Q: The target is the putative FAD-linked sulfhydryl oxidase 347L from Iridoviridae, and the binder is a nanobody. Both are numbered sequentially along the chains shown.

Target sequence: MTDIDPHIWGPSFWSTYHLYASSYPIHPTPIIMDAARSFVKTIPFTLPCSSCTDHAFAYIKNIQKQDPDLISIVSSKMLFEKFFIDFHNSVNYRLGKPLLPESVARKKWRF

Starting nanobody: QVKLEESGGGLVQAGGSLRLSCAASGSLSSGYWTGWFRQAPGKEREFVADINRDGDFTYYADSVKGRFTIYRDNYKNTVYLQMNSLKPEDTAVYYCNAFNVDTYEAYWGQGTQVTVSS

Structure prediction before any mutation:
Amino acid sequence: MTDIDPHIWGPSFWSTYHLYASSYPIHPTPIIMDAARSFVKTIPFTLPCSSCTDHAFAYIKNIQKQDPDLISIVSSKMLFEKFFIDFHNSVNYRLGKPLLPESVARKKWRF
Amino acid sequence: QVKLEESGGGLVQAGGSLRLSCAASGSLSSGYWTGWFRQAPGKEREFVADINRDGDFTYYADSVKGRFTIYRDNYKNTVYLQMNSLKPEDTAVYYCNAFNVDTYEAYWGQGTQVTVSS
């Protein structure tokens, strides 16, 4: 696997994730929930960084132990936004970067 | 309310091994990942490794992958860091840390010194 410096791709990937969540329906249909579920499960394998892949895989699989169908994530806009905020902060915590409280993060990515 | 107590640090020659222990004074909920950060003199604290509450998912910094192994004994409420093939660059104070990825609550130990001589 060829690793690409996260400083090159990271901001774009995070913008994509948060914009997807911002556009997510308050009351999603089953088809929309299935698409979101598939998107979340494939995130680790789209990252051009092997250690980033390992982190995302472990993070998402740990959630799936209690929620195999990711219902706690894909069932509403609010839940979907929270997932990406928490995922983003889990990365920032390990990197020693500032964490954004939920209310601040929602305002930052509001559209 | 949870206290983390590190042990197992010390002086070791390059190529040697040490095992760090981090004992927790109470149970941590399922959102917690427990592990280690380290800080060398004049450097910023950096992530080393962590493990989820159940012990079945681990994550390592690239600089220690293949040399360090993190595991836990949930019966003893203890997380271990087995450090093999130690290098002088591994010299640092190692801090046990528990972080809840859902609530952002964190607990820190007081640190244990690891010194690797060449």

A: The structures and the outcomes discussed here are all computed predictions, and no experiment has confirmed any of them.

Q: The starting nanobody is the first parent. Take F57D. Phe57 sits in CDR2 and packs against the target's Ala58, Lys61, Asn62 and Lys65. Is F57D predicted to strengthen binding?

A: No, it probably weakens it, and by a large margin. The model no longer settles on a confident placement, so there are no new contacts to read. Asp is small and charged, and it likely cannot replace the broad nonpolar surface of Phe, even with two target lysines nearby. The parent is unchanged.

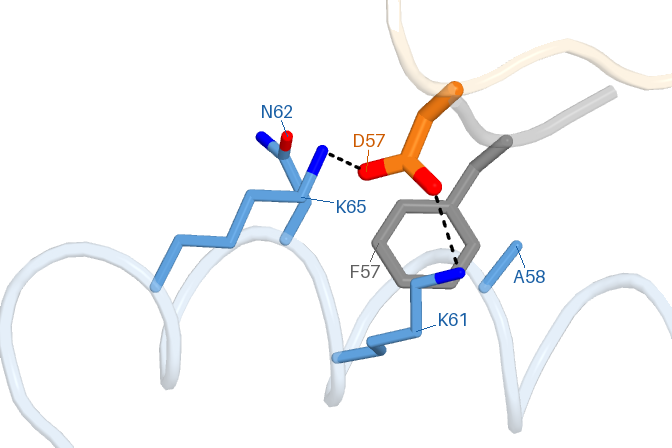
Close-up of F57D, with the old side chain gray, the new one orange, and the target's Ala58, Lys61, Asn62 and Lys65 blue. These views use one predicted model apiece and draw its polar contacts as dashes; the discussion ignores those that don't recur across predictions.

Q: Next is D50E, also in CDR2. Asp50 forms a salt bridge with the target's Arg94. Does the substitution weaken or strengthen predicted binding to the target?

A: It weakens it, with a large predicted drop. No reliable pose emerges for Glu50. The negative charge is kept, so charge alone does not explain the loss. Glu is one carbon longer, and the likely inference is that this spot is sensitive to side-chain length. The starting design remains the parent.

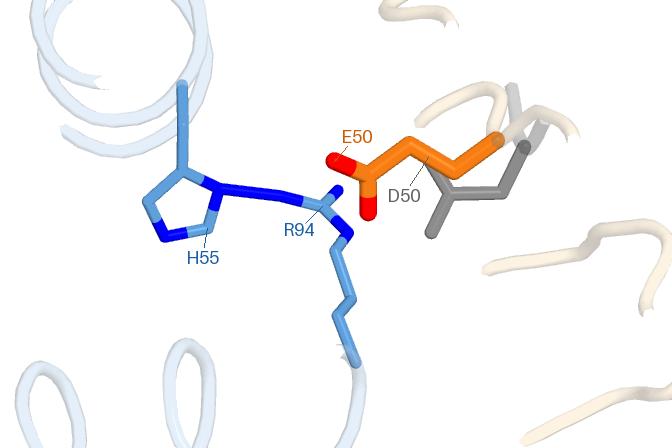
Close-up of D50E laid onto the earlier design's pose, with the target's His55 and Arg94.

Q: Now a triple variant, D50A/D56M/V101A. In the parent, Asp50 pairs with the target's Arg94, and Asp56 in CDR2 packs on and forms a salt bridge with the target's Lys65. Val101 in CDR3 packs on the target's Tyr59. True or false: this variant is predicted to cost the binder some of its binding to the target.

A: True, binding is predicted to be lost, and heavily. The model finds no trustworthy arrangement for the three new residues. Two acidic side chains that face basic target residues disappear together, which probably hurts, but the variant cannot divide the blame among its three substitutions. The parent stands.

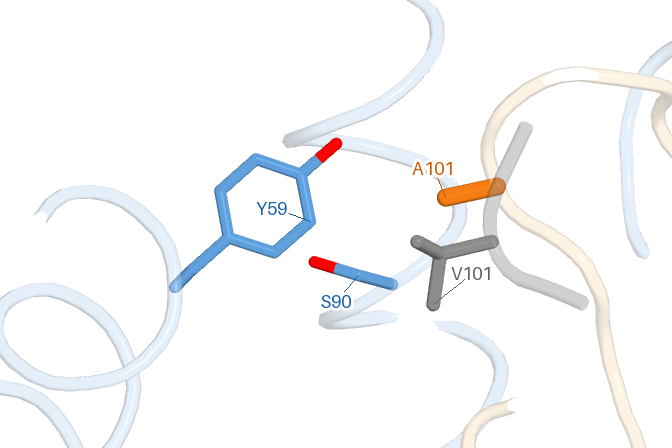
Close-up of V101A from the D50A/D56M/V101A variant, with the target's Tyr59 and Ser90.

Q: Another triple follows: D56Y/Y59I/F99I. Asp56 has the contacts with Lys65 just described. Tyr59, in CDR2, hydrogen-bonds to the backbone of the target's Ser51 and packs on Ser51, Asp54, His55 and Arg94. Phe99, in CDR3, packs on the target's Tyr93 and Leu99. Relative to the running best, is this variant predicted to be a tighter or a looser binder?

A: Looser, by a large predicted margin. Again the model commits to no pose, so the new contacts are unknown. The variant removes a charge, a hydrogen-bonding hydroxyl and an aromatic ring all at once, and any of these could matter. This result alone cannot rank them. The parent is kept.

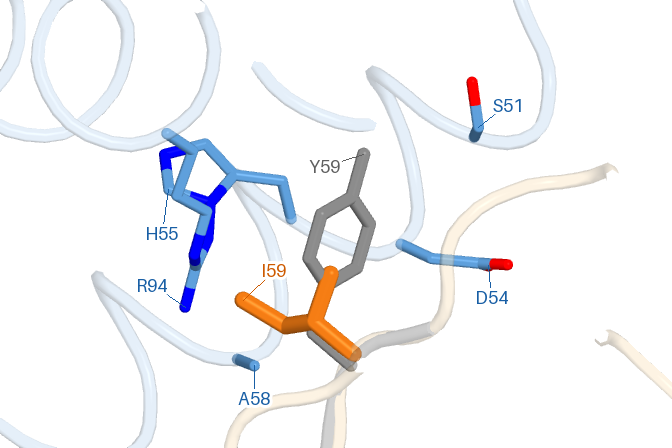
Close-up of Y59I from the D56Y/Y59I/F99I variant, laid onto the earlier design's pose, with the target's Ser51, Asp54, His55, Ala58 and Arg94.

Q: Then D56Y is tried by itself. Is it likely to strengthen binding?

A: No, it probably weakens it, and the predicted drop is large. Tyr56 does still pack on the target's Lys65, but the salt bridge is gone. The likely reading is that contact with the lysine is not enough here without the opposite charge. This substitution on its own is sufficient for a large predicted loss, though that does not clear its two partners in the previous variant. The parent is still the starting design.

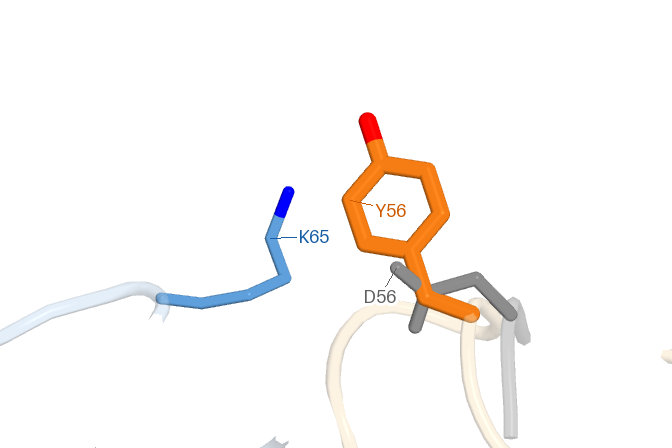
Close-up of D56Y, with the target's Lys65.

Q: Consider Y104S. Tyr104, in CDR3, hydrogen-bonds to the target's Asp86 and Asn89 and packs on both of them and on Leu99. Does Y104S weaken or strengthen predicted binding?

A: It weakens it, plainly though not drastically. Ser104 keeps only slight contact with the target's Asn89 and Leu99, and both hydrogen bonds are lost. Ser has a hydroxyl too, but it is much smaller than Tyr and probably cannot fill the same space. The parent does not change.

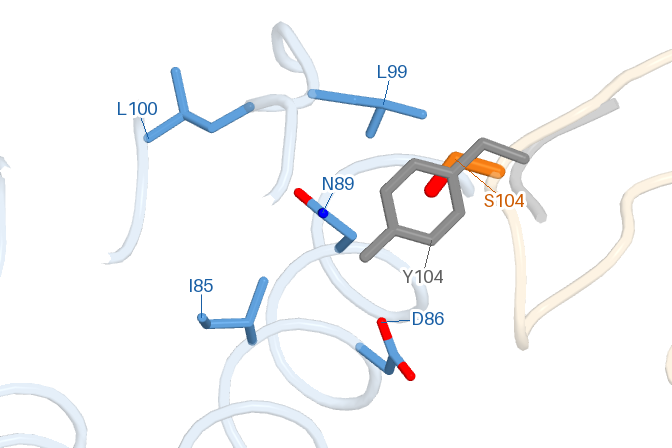
Close-up of Y104S, with the target's Ile85, Asp86, Asn89, Leu99 and Leu100.

Q: Back to position 57, with F57I this time. The parent's Phe57 packs on the target's Ala58, Lys61, Asn62 and Lys65. True or false: F57I is predicted to cost the binder some of its binding.

A: False; it is predicted to gain binding, by a plain margin. Ile57 packs on the same four target residues. With the Asp result at this position, this suggests that the site needs a nonpolar side chain but not an aromatic one. Why Ile should surpass Phe is not clear from the contacts. F57I is carried forward in the new parent.

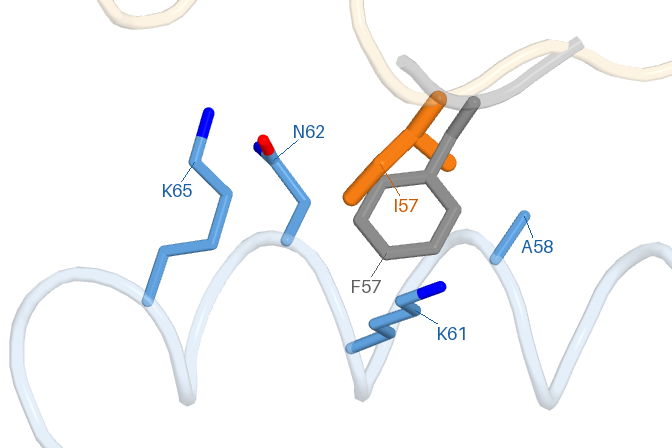
Close-up of F57I, with the target's Ala58, Lys61, Asn62 and Lys65.

Q: On that new parent, Y104D is tested. Tyr104 still touches the target's Asp86, Asn89 and Leu99. Relative to the running best, is the Y104D variant predicted to be tighter or looser?

A: Looser, with a large predicted loss. No dependable pose is found. Asp, like Ser, gives up the bulk and the ring of Tyr, and it also places a negative charge near the target's Asp86, where repulsion is a likely extra penalty. The F57I design remains the parent.

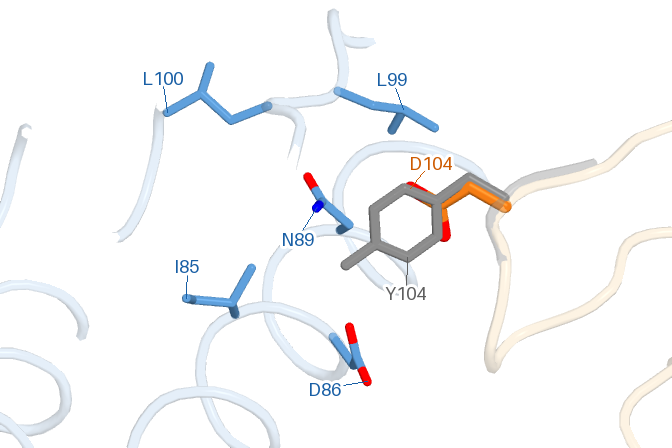
Close-up of Y104D laid onto the earlier design's pose, with the target's Ile85, Asp86, Asn89, Leu99 and Leu100.

Q: Now F99Y, in CDR3, where Phe99 packs on the target's Tyr93 and Leu99. Is F99Y likely to strengthen binding?

A: No, probably neutral. Tyr99 packs on the same two target residues. The two side chains share an aromatic ring, and the added hydroxyl makes no listed contact with the target, which fits a steady prediction. The variant is not adopted, so the parent keeps Phe99.

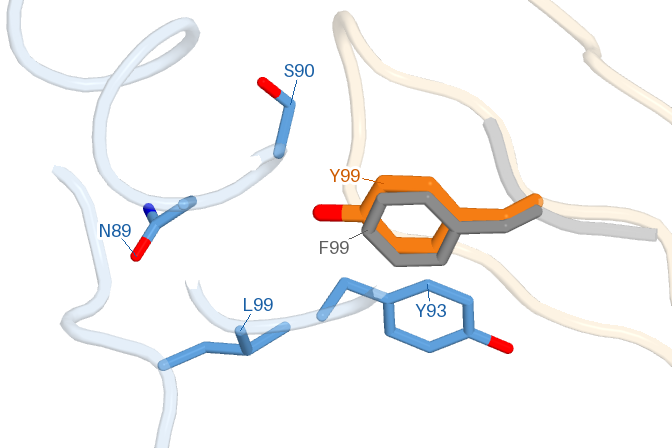
Close-up of F99Y, with the target's Asn89, Ser90, Tyr93 and Leu99.

Q: D54G is next. Asp54, in CDR2, forms a salt bridge with the target's Lys65, the same lysine that Asp56 engages. Does D54G weaken or strengthen predicted binding to the target?

A: It weakens it, by a plain margin. Gly54 has only marginal contact with Lys65. Without a side chain it cannot carry the charge, so the lost salt bridge is the likely cause. Asp56 evidently does not make up for it fully. The parent is retained.

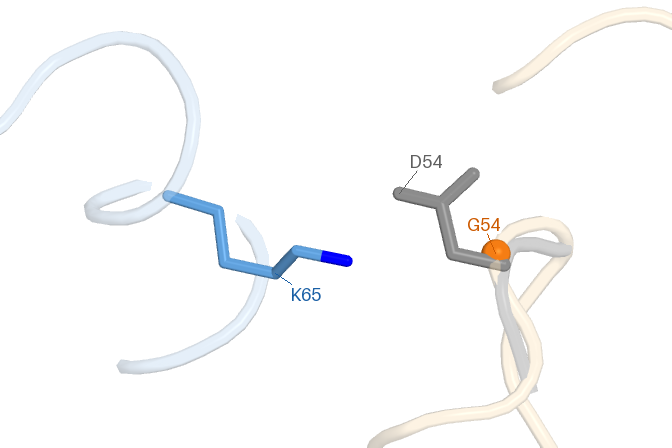
Close-up of D54G, with the target's Lys65.

Q: Position 99 comes up again, as F99G. Phe99 packs on the target's Tyr93 and Leu99. True or false: F99G is predicted to cost the binder some of its binding.

A: True, and the predicted loss is large. The whole binding pose moves. Gly99 just grazes the target's Pro98, while Asp50 loses its salt bridge with Arg94 and Tyr104 no longer packs on Leu99. Because Tyr was tolerated here and Gly is not, the aromatic ring probably helps hold the binder in place. The parent stays the same.

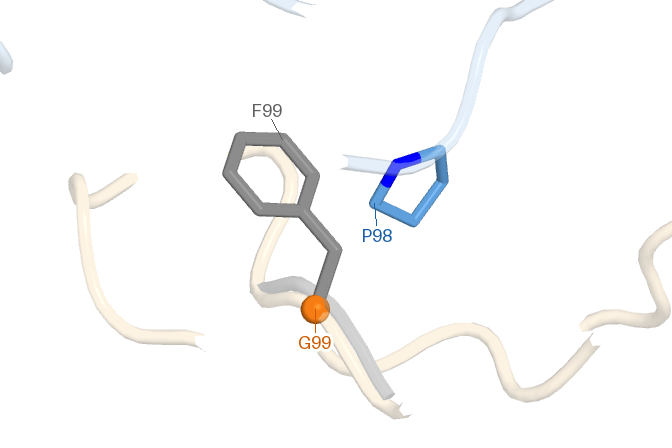
Close-up of F99G, with the old binder laid onto the new pose and the target's Pro98 drawn.

Q: A triple in CDR3 follows: F99Y/V101I/D102R. Phe99 packs on the target's Tyr93 and Leu99, Val101 packs on Tyr59, and Asp102 lies close to the target's Asp86, a pairing of like charges. Relative to the running best, is this variant predicted to be tighter or looser?

A: Tighter, by a plain predicted margin. Tyr99 and Ile101 keep the packing of the residues they replace, and the backbone of Arg102 hydrogen-bonds to the target's Lys82. Removing the negative charge beside Asp86 is a plausible source of the gain. F99Y alone was neutral, but V101I and D102R are never separated, so the credit stays shared. All three substitutions join F57I in the new parent.

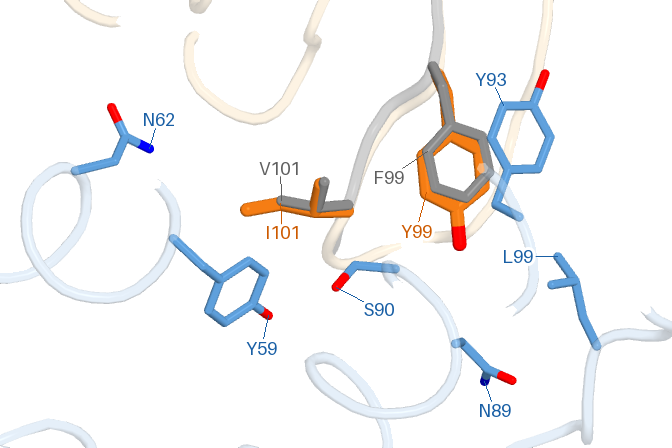
Close-up of V101I and F99Y from the F99Y/V101I/D102R variant, with the target's Tyr59, Asn62, Asn89, Ser90, Tyr93 and Leu99.

Q: Next is G31N, in CDR1. Gly31 has no steady contact with the target. Is G31N likely to strengthen binding?

A: Yes, likely, by a plain margin. Asn31 has no steady target contact either. Elsewhere, the binder's Arg102 gains a salt bridge with the target's Asp86, while Tyr104 loses its hydrogen bond to Asn89. How a change at position 31 would bring this about is not explained by the contacts. G31N is carried forward, and the design that contains it is the parent from here.

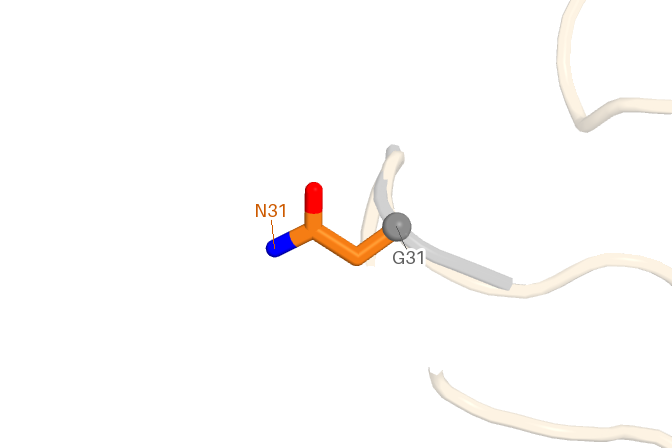
Close-up of G31N, with no target residue close enough to be drawn.

Q: On that parent, N52H is tried. Asn52, in CDR2, hydrogen-bonds to the target's Asn62. Does N52H weaken or strengthen predicted binding?

A: It weakens it, and the predicted drop is large. The model gives no confident pose for His52. His is also polar, so polarity alone is not sufficient; its bulkier ring may fit poorly where Asn sat. That is a tentative reading from a single substitution. The parent is unchanged.

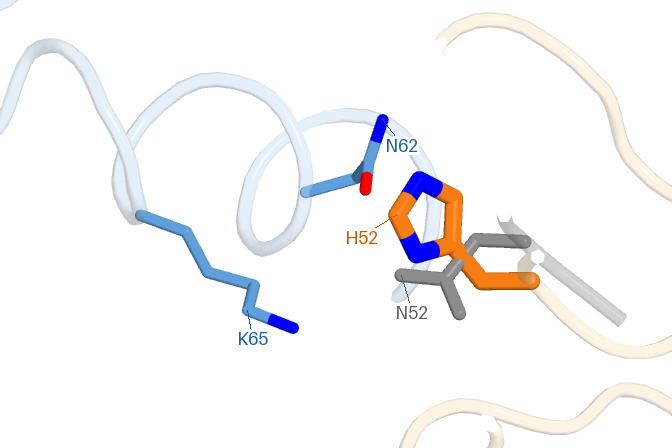
Close-up of N52H, with the target's Asn62 and Lys65.

Q: Now L28I/W33F/Y99F. Leu28, in CDR1, has no steady target contact. Trp33, also in CDR1, packs on the target's Ala58 and Asn62, and Tyr99 packs on Tyr93 and Leu99. True or false: this variant is predicted to cost the binder some of its binding.

A: True, a plain loss is predicted. Phe33 packs on Asn62 but no longer on Ala58, while Phe99 keeps both of its contacts and Ile28 still has none. Tyr104 even regains its hydrogen bond to Asn89 and its packing on Leu99. The smaller ring at position 33 is a reasonable suspect, but the three substitutions were not separated. The parent stays.

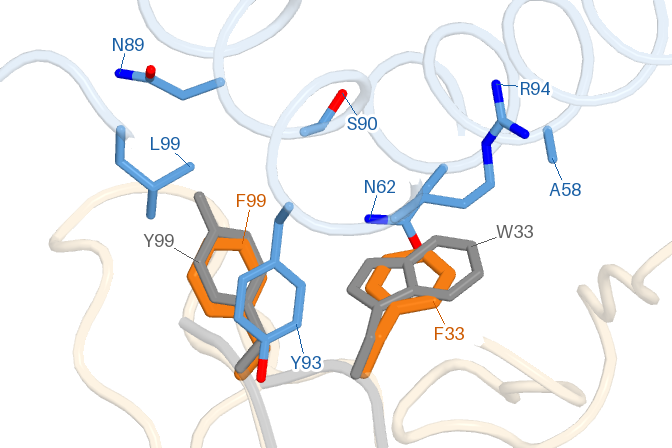
Close-up of Y99F and W33F from the L28I/W33F/Y99F variant, with the target's Ala58, Asn62, Asn89, Ser90, Tyr93, Arg94 and Leu99.

Q: Last comes Y59D. Tyr59 hydrogen-bonds to the backbone of the target's Ser51 and packs on Asp54, His55 and Arg94. Relative to the running best, is the Y59D variant predicted to be tighter or looser?

A: Neither; predicted affinity matches the parent. Asp59 hydrogen-bonds to and packs on His55 and forms a salt bridge with Arg94, while the binder's Asp50 loses its own. The binder's Asp62 also gains a hydrogen bond to the target's Ser50, but it comes close to the acidic Asp3 and Asp54. These gains and losses probably cancel out. With no improvement, the parent keeps Tyr59.

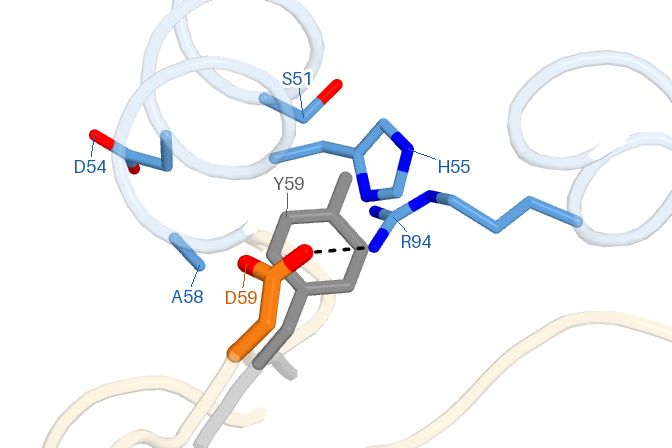
Close-up of Y59D, with the target's Ser51, Asp54, His55, Ala58 and Arg94.

Q: Which design is the overall best, then?

A: It is the parent that came out of G31N. It carries G31N/F57I/F99Y/V101I/D102R and is predicted to bind far better than the starting nanobody.

Final nanobody: QVKLEESGGGLVQAGGSLRLSCAASGSLSSNYWTGWFRQAPGKEREFVADINRDGDITYYADSVKGRFTIYRDNYKNTVYLQMNSLKPEDTAVYYCNAYNIRTYEAYWGQGTQVTVSS

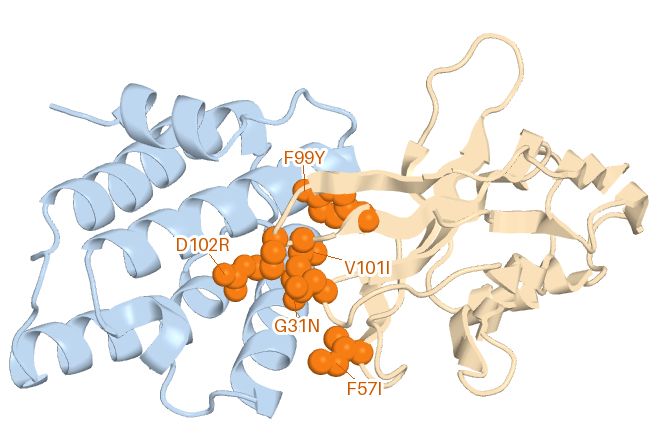
The whole final complex, with the target pale blue, the binder pale orange, and the side chains that differ from the start shown as orange spheres.

Q: What does this target want from a binder?

A: The predictions favor acidic side chains in CDR2 facing the target's basic residues. Asp54 and Asp56 both pair with Lys65, and losing either charge is costly. Asp50 pairs with Arg94, and even Glu is a poor substitute. Asp59 can apparently take over that pairing, since Y59D is predicted to be neutral; Ile at 59 was tried only in a failing combination. Asn52, beside the target's Asn62, is best left alone, although only His was tested.

Between these polar contacts, position 57 needs a nonpolar side chain over Ala58, Lys61, Asn62 and Lys65: Ile is favored over Phe, and Asp is to be avoided. Position 99 needs an aromatic ring against Tyr93 and Leu99, with Phe and Tyr about equal and Gly very poor. Position 104 favors Tyr, whose size and hydrogen bonding suit Asp86 and Asn89; Ser is too small, and Asp is worse. Trp33 is probably worth keeping, though its replacement was tested only alongside others.

Near the target's Asp86, the predictions favor avoiding negative charge. Arg102 fits that pattern and Ile101 keeps the packing on Tyr59, but their separate contributions remain open. The gain from Asn31 is a reminder that a residue without direct contact can still matter, for reasons these models leave unexplained.